Reshaping a minibinder against a DUF3757 protein

An asparagine sits on one strand of the target, a DUF3757 domain-containing protein from Alphaproteobacteria, offering an amide that can both donate and accept hydrogen bonds. The starting design, a 94-residue helical minibinder, met it with a cluster of glutamines. All structures and outcomes here are computed predictions, and real binding may differ.

Target sequence: MLKLLSSATFVTLLALSSPVMANPFFGGPNEASCVTAADASAKQYEHEQKIIWGKMGGSIQEFKQQRYFVSSRGQCLLDVKFKIAQKGRVVTTRYLVDAFERRIYGTFYDVGNSNARPLTCNYGVNFNEAGQCANESEFESVIAQLVN

Starting binder: NEKLYNYFLQIYQQNLMPMAFIALKTADDPDDFEKKLYEYFDELVKKLEVLFIEKAKKGGLPDMTEEEYLEEFEELRDQMYENFEEILEFFLDD

The predicted pose of the binder on its target:
Amino acid sequence: MLKLLSSATFVTLLALSSPVMANPFFGGPNEASCVTAADASAKQYEHEQKIIWGKMGGSIQEFKQQRYFVSSRGQCLLDVKFKIAQKGRVVTTRYLVDAFERRIYGTFYDVGNSNARPLTCNYGVNFNEAGQCANESEFESVIAQLVN
Amino acid sequence: NEKLYNYFLQIYQQNLMPMAFIALKTADDPDDFEKKLYEYFDELVKKLEVLFIEKAKKGGLPDMTEEEYLEEFEELRDQMYENFEEILEFFLDD
């Protein structure tokens, strides 16, 4: 009966041994946590884009999302794409997001001007990974490389 | 040099929409929105200048003066300004 008075310690140990809390490698990225993080991120982006483009006289016509769990790097990547009808044109805004870090990893922004070049097309957060892209196909190729 | 430019250009571009969202949420009217967005852009550019010079020095060009590093950043700043002005045209209601 060494520690009947250690009931608080015993309760603490039981709380730590719960299936979610007892894992000694807490916060290890996995597919389930990626689903949760990506869903929350996608909802936040949709909310913010509705506000931004609503203020700019636009309306979202299309919202697409794709989640990728990259187990080799413990990354949760989210590709969110919006098509906005605004002032007689279709604006495309697209973000590649690290959903665990809550950080933009790439952006694509095209307003369909006559030059057919995007206003932004970029990727990466590290000096050695960062780059510019020329069009949406190249942006998509970068995503394909990152999720493999 | 191009790798350095691309790295800082993407930082600017990835912060642009977050800055616009914050400005839209906090602005009292369209004039206040434009003012706030310019202020945020100017603040970002100042921070990027400091980081650019630090990164360029670490990149193995130790025989360049601070003035020479700043001249390199001037070209990047011009690119950011042109991009910013082009995008701002689509944000403002004309």

The binder's first helix ran from the target's Phe127 loop, past that asparagine, Asn122, to a target helix bearing Ile51 and Ile52. Its third helix covered target Leu119. Each variant was made from the baseline, the best design so far, and compared with it.

The first variant put glutamine in place of Lys3, which touched target Phe127 and Asn128, and leucine in place of Gln10, which lay against target Asn122 and Ala130. The predicted effect was negative. Leu10 reached target Tyr123 and Gly124, but position 3 lost its hydrogen bond to Asn128, and binder Gln14 lost one to target Tyr105. The extra packing may not have repaid those losses.

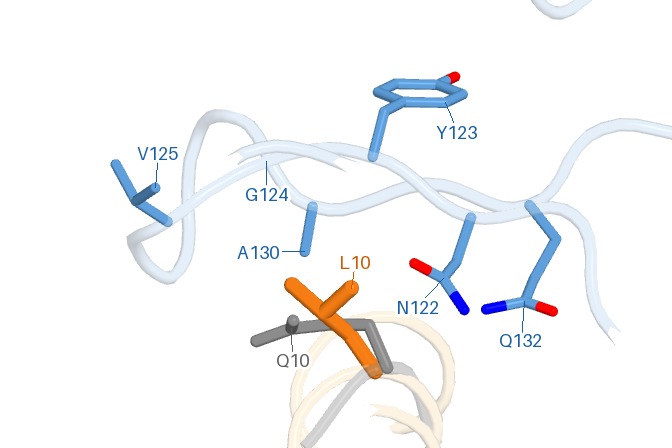
Leucine (new, orange) in place of Gln10 (old, gray), with target residues including Asn122 and Gly124 in blue. These views use one predicted model apiece and draw its polar contacts as dashes; the text goes by what most predictions agree on, which may be fewer bonds.

Next came lysine in place of Gln10 and phenylalanine in place of Gln13. Both glutamines touched target Asn122, and Gln13 hydrogen-bonded to it and to target Gln132. The modelled interface deteriorated sharply. The binder could not be placed reliably, leaving no contacts to interpret.

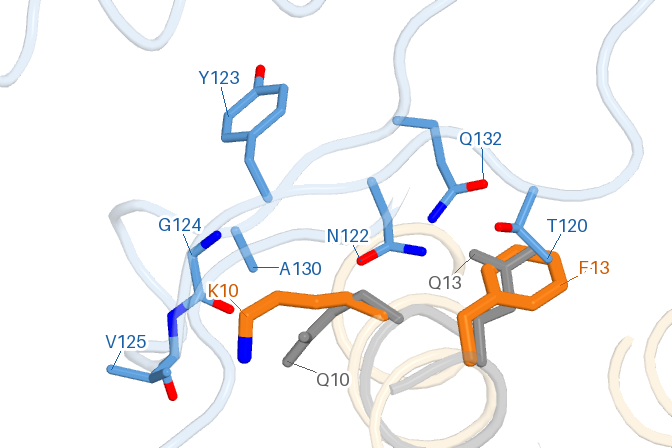
Lysine and phenylalanine in place of Gln10 and Gln13, overlaid on the earlier pose near target Asn122 and Gln132.

Serine in place of Gln13 shortened a side chain that also rested on target Thr120. This was predicted to weaken binding greatly. Ser13 still bonded to target Asn122, but the packing and the Gln132 bond vanished, and the binder shifted. Serine was probably too small to fill the space.

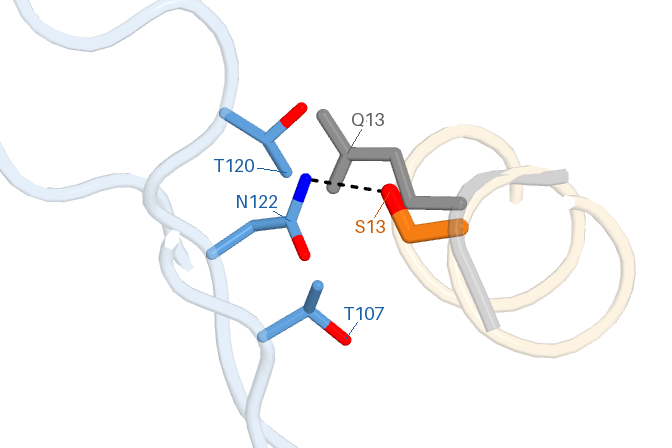
Serine in place of Gln13, with target Thr107, Thr120 and Asn122.

In the third helix, proline went in place of Glu86, which formed a salt bridge with target Arg117 and leaned on Leu119. The modelled interface deteriorated. The bridge disappeared, Pro86 only grazed Leu119, and the binder moved. Proline lacks a backbone amide hydrogen and may have distorted the helix.

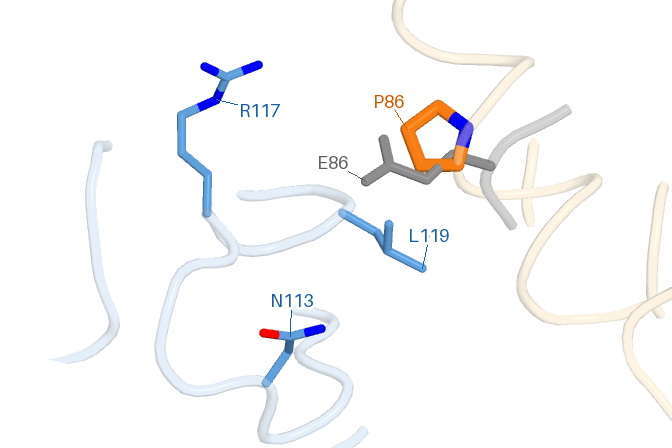
Proline in place of Glu86, with target Arg117 and Leu119.

Methionine in place of Phe21 changed the residue facing Glu48, Ile51 and Ile52 on the target helix. The swap was predicted to strengthen binding and joined the baseline. Met21 kept those partners, while binder Met17 reached target Tyr45 and binder Phe91 reached Ile52. A flexible hydrophobic chain perhaps let its neighbours settle better than a rigid ring had.

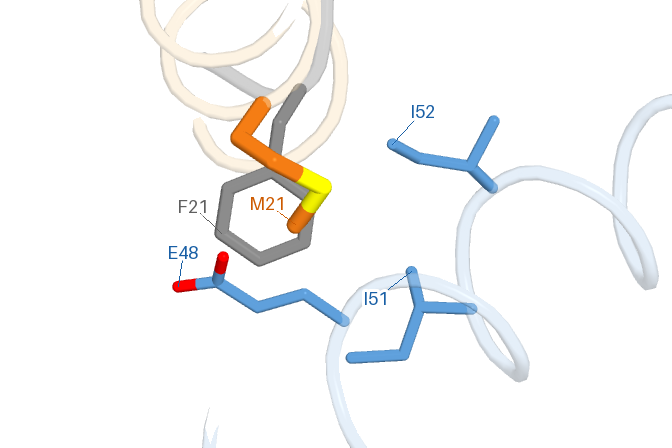
Methionine in place of Phe21, with target Glu48, Ile51 and Ile52.

Another variant combined methionine in place of Leu4 with phenylalanine in place of both Leu16 and Met17. The leucines brushed target Phe127 and Thr120, respectively, and Met17 touched target Tyr45, Ile52 and Tyr95. The predicted effect was negative. Met4 rested on Phe127, Phe16 found no stable partner, and Phe17 traded Tyr45 for target Tyr109. No single swap could be blamed.

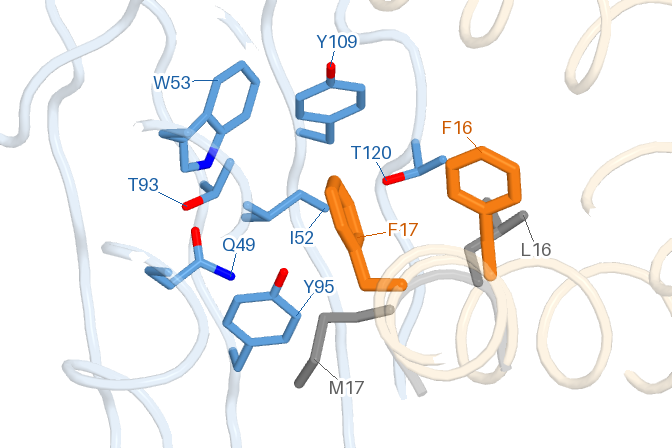
Phenylalanine in place of Leu16 and Met17, with target Ile52, Tyr95, Tyr109 and Thr120.

Phenylalanine was then tried in place of Glu86, which in this baseline touched only target Leu119. Binding was predicted to weaken. The ring kept that contact, but the pose changed and binder Met17 left target Tyr45 and Tyr95 for Tyr109. Bulk here may have disturbed packing elsewhere.

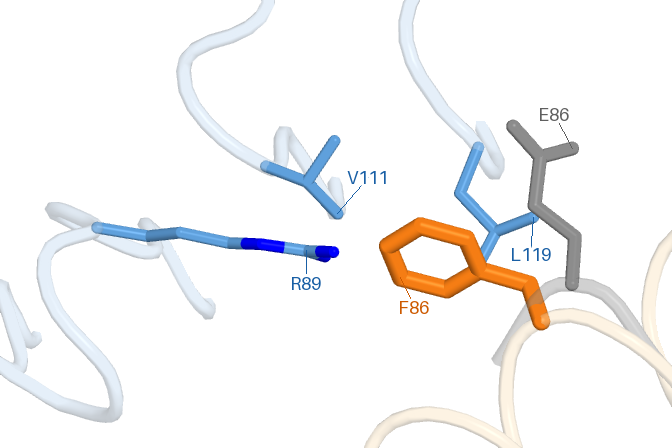
Phenylalanine in place of Glu86, with target Arg89, Val111 and Leu119.

The next variant had phenylalanine in place of Gln10, aspartate in place of Leu16 and leucine in place of Glu86. On the target, Gln10 met Asn122 and Ala130, Leu16 skimmed Thr120, and Glu86 met Leu119. The predicted effect was strongly negative. No dependable arrangement emerged to show why.

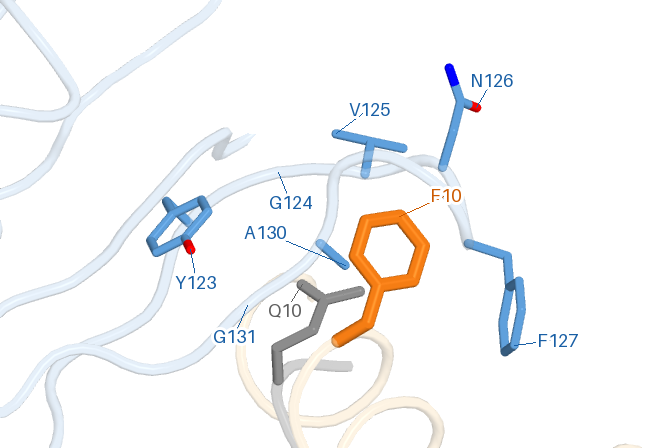
Phenylalanine in place of Gln10, overlaid on the earlier pose near target Tyr123, Gly124 and Ala130.

Phenylalanine in place of Gln10, beside target Asn122 and Ala130, was also tested alone. The modelled interface deteriorated severely. The ring lay against target Tyr105 and Asn122 through Gly124, but the binder shifted, and its Asn6, Leu9 and Gln13 lost contacts with target Gln132. Accommodating the large ring apparently pulled the helix out of position.

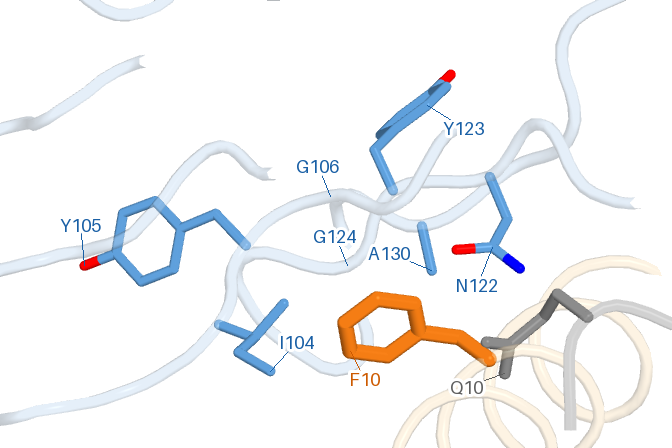
Phenylalanine in place of Gln10, with target Tyr105, Asn122 and Gly124.

Leucine in place of Lys3 was combined with tryptophan in place of Gln14. Lys3 touched target Phe127 and Asn128, while Gln14 packed against target Ile104 and Thr107 and hydrogen-bonded to Asn122 and the backbone of Tyr105 and Gly124. Binding was predicted to weaken greatly, and the binder had no trustworthy placement. The indole may have been too bulky, but the swaps were not separated.

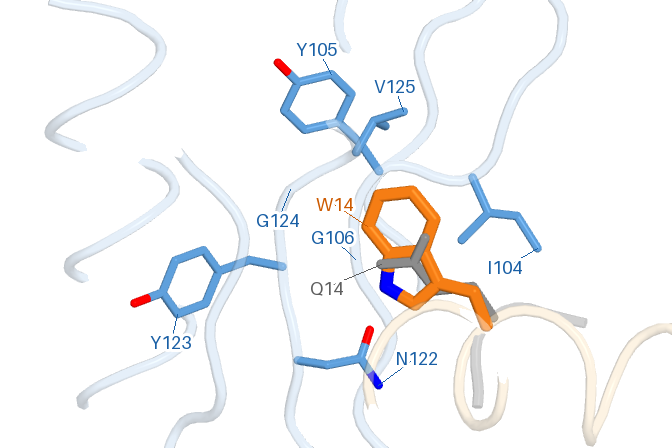
Tryptophan in place of Gln14, overlaid on the earlier pose near target Ile104, Tyr105 and Asn122.

Histidine in place of Gln10 came with valine in place of Gln14. Gln10 lay against target Asn122 and Ala130, while Gln14 bonded to Asn122 and the nearby target backbone. The modelled interface improved, and both swaps were carried forward. His10 packed against target Tyr105 and Tyr123 and bonded to Asn122 and the Gly124 backbone, while Val14 rested on target Ile104. Binder Asn6 also moved from target Gln132 to Gly131. Histidine seemingly took over much of Gln14's polar role, though neither swap was isolated.

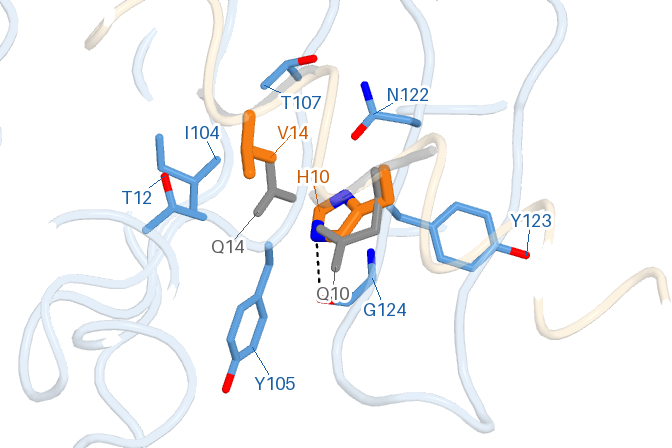
Histidine and valine in place of Gln10 and Gln14, with target Ile104, Asn122 and Gly124.

Arginine in place of His10 altered the residue now bonded to target Asn122 and Gly124. The predicted effect was negative. As the binder moved, Arg10 turned toward target Ala130, Gly131 and Gln132, and binder Tyr7 lost its contact with Ala130. A long, charged chain probably fitted the histidine's niche poorly.

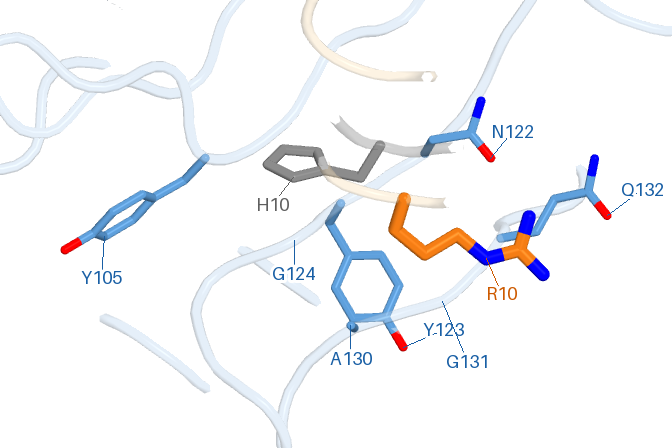
Arginine in place of His10, with target Asn122, Ala130 and Gln132.

Then came glutamate in place of Tyr7, lysine in place of His10 and tyrosine in place of Asn83. Tyr7 covered the target's Phe127 loop, His10 bonded to target Asn122, and Asn83 to the target backbone at Leu119. The modelled interface deteriorated sharply. The binder's position became uncertain, possibly because several anchors changed together.

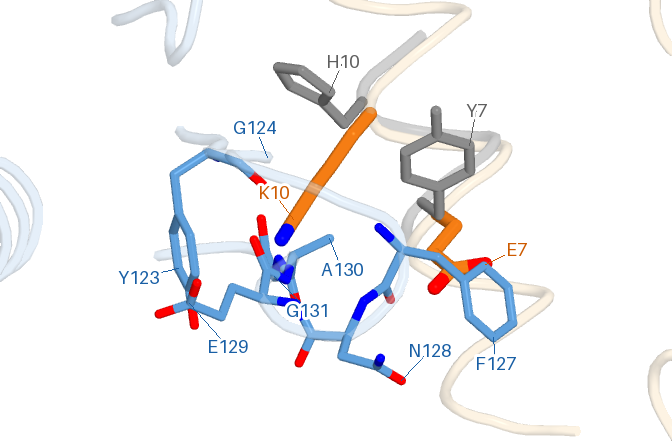
Glutamate and lysine in place of Tyr7 and His10, overlaid on the earlier pose near target Gly124 and Phe127.

Arginine in place of His10, beside target Asn122, returned with tyrosine in place of Phe91, which nestled against target Ile52, Trp53 and Met56. The predicted effect was strongly negative. Arg10 bonded to the target backbone at Ile104 and Gly124, and Tyr91 kept only Met56. Arginine alone had cost less, so a hydroxyl may have been unwelcome in this hydrophobic patch.

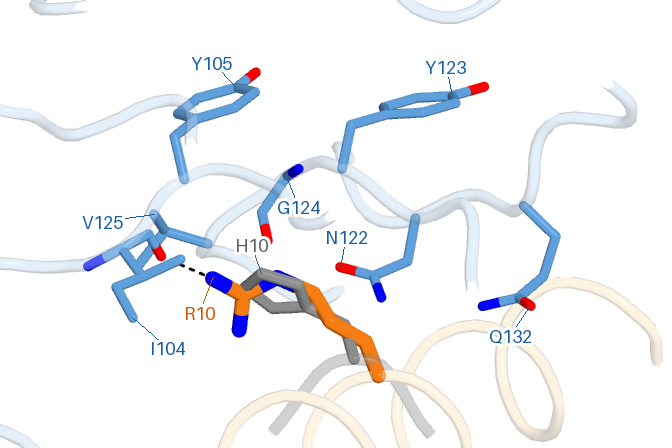
Arginine in place of His10, with target Ile104, Asn122 and Gly124.

Aspartate in place of Lys46 reversed a second-helix charge that had no regular target partner. Predicted binding was essentially unchanged, and the baseline stood. Asp46 found no partner either, which probably explains the indifference.

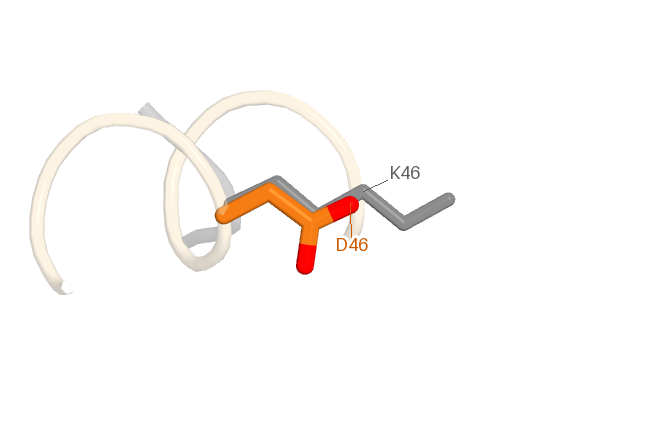
Aspartate in place of Lys46, with no target residue near enough to draw.

Lysine in place of Glu86, here bridged to target Arg117, was paired with methionine in place of Phe91, on target Ile52, Trp53 and Met56. The predicted effect was about neutral, and neither was kept. Lys86 merely brushed target Leu119, and Met91 retained only Met56. The contacts did not explain this tolerance.

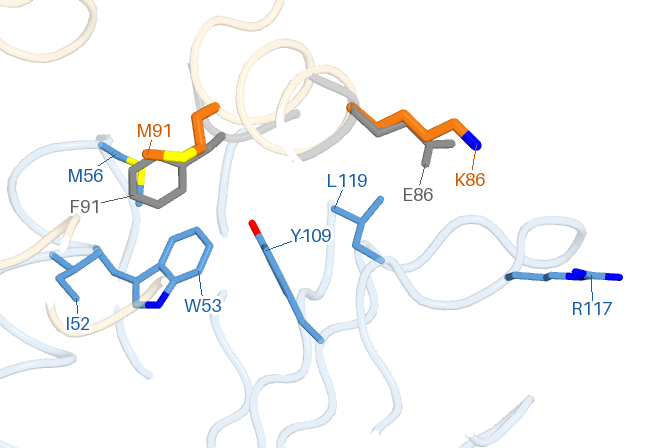
Lysine and methionine in place of Glu86 and Phe91, with target Trp53, Met56 and Arg117.

Alanine in place of Leu24 accompanied serine in place of Phe90 and glycine in place of Asp93. On the target, Leu24 touched Ile52 and Lys55, Phe90 covered Arg89, Val111 and Leu119, and Asp93 engaged Lys87 and Arg89. Binding was predicted to strengthen, and all three entered the baseline. Ala24 sat against target Ile51 and Ile52, Ser90 hydrogen-bonded to target Tyr109, and Gly93 made only glancing contact. Binder Ala20, Lys25 and Ala27 also reached the target helix, suggesting that the smaller side chains together allowed a closer approach.

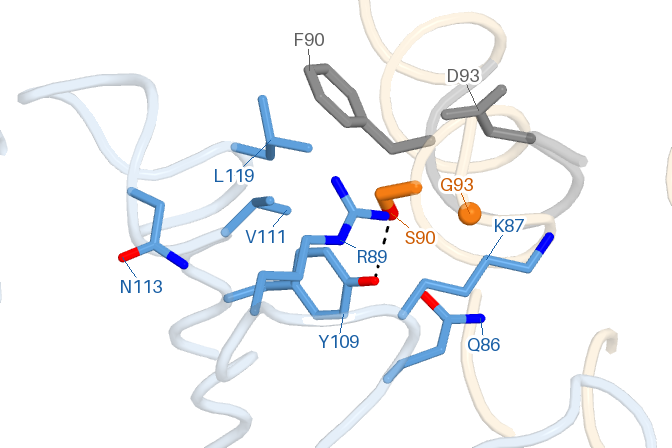
Serine and glycine in place of Phe90 and Asp93, with target Lys87, Arg89 and Tyr109.

A further variant put threonine in place of Gln13, isoleucine in place of binder Lys55 and tryptophan in place of Phe91. Their target partners included Asn122, Phe127 and Trp53, respectively. The modelled interface held about level, so the baseline stayed. Thr13 bonded to target Thr107 and kept the packing that serine had lost, Ile55 left Phe127, and Trp91 traded target Ile52 for Met56. Gains and losses in the shifted pose may have cancelled.

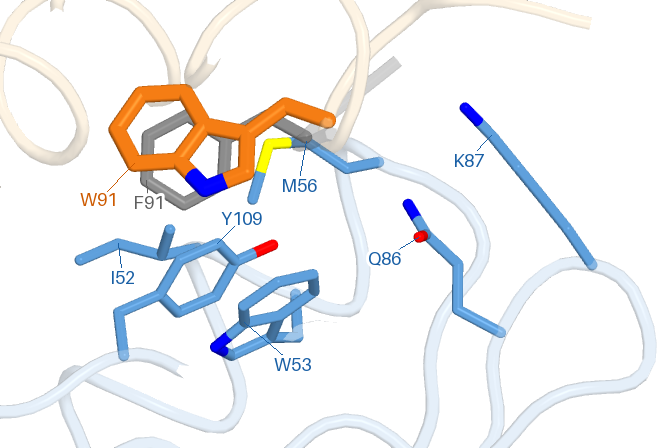
Tryptophan in place of Phe91, with target Trp53, Met56 and Tyr109.

The best design therefore carried His10, Val14, Met21, Ala24, Ser90 and Gly93. Its interface was confidently modelled, and it was predicted to bind far better than the start.

Final binder: NEKLYNYFLHIYQVNLMPMAMIAAKTADDPDDFEKKLYEYFDELVKKLEVLFIEKAKKGGLPDMTEEEYLEEFEELRDQMYENFEEILESFLGD

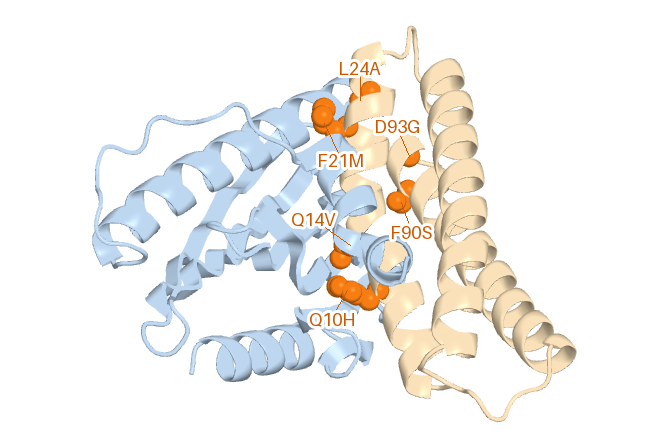
The final complex, with the target pale blue, the binder pale orange and the changed side chains as orange spheres.

Around target Asn122, the predictions favor a compact hydrogen-bonding residue at binder position 10, best seen as histidine paired with Val14, and a polar residue at 13 large enough to pack. Against the target helix they favor flexible methionine at 21, with binder Phe91 supplying further hydrophobic contact. Small residues at 24, 90 and 93 were favored as a group. Binder Tyr7 on the target's Phe127 loop and binder Asn83 on target Leu119 look worth keeping, though neither was tested alone, while the salt bridge to target Arg117 appears dispensable. The predictions argue against phenylalanine or long, positively charged chains at 10, serine at 13, and proline or phenylalanine at 86.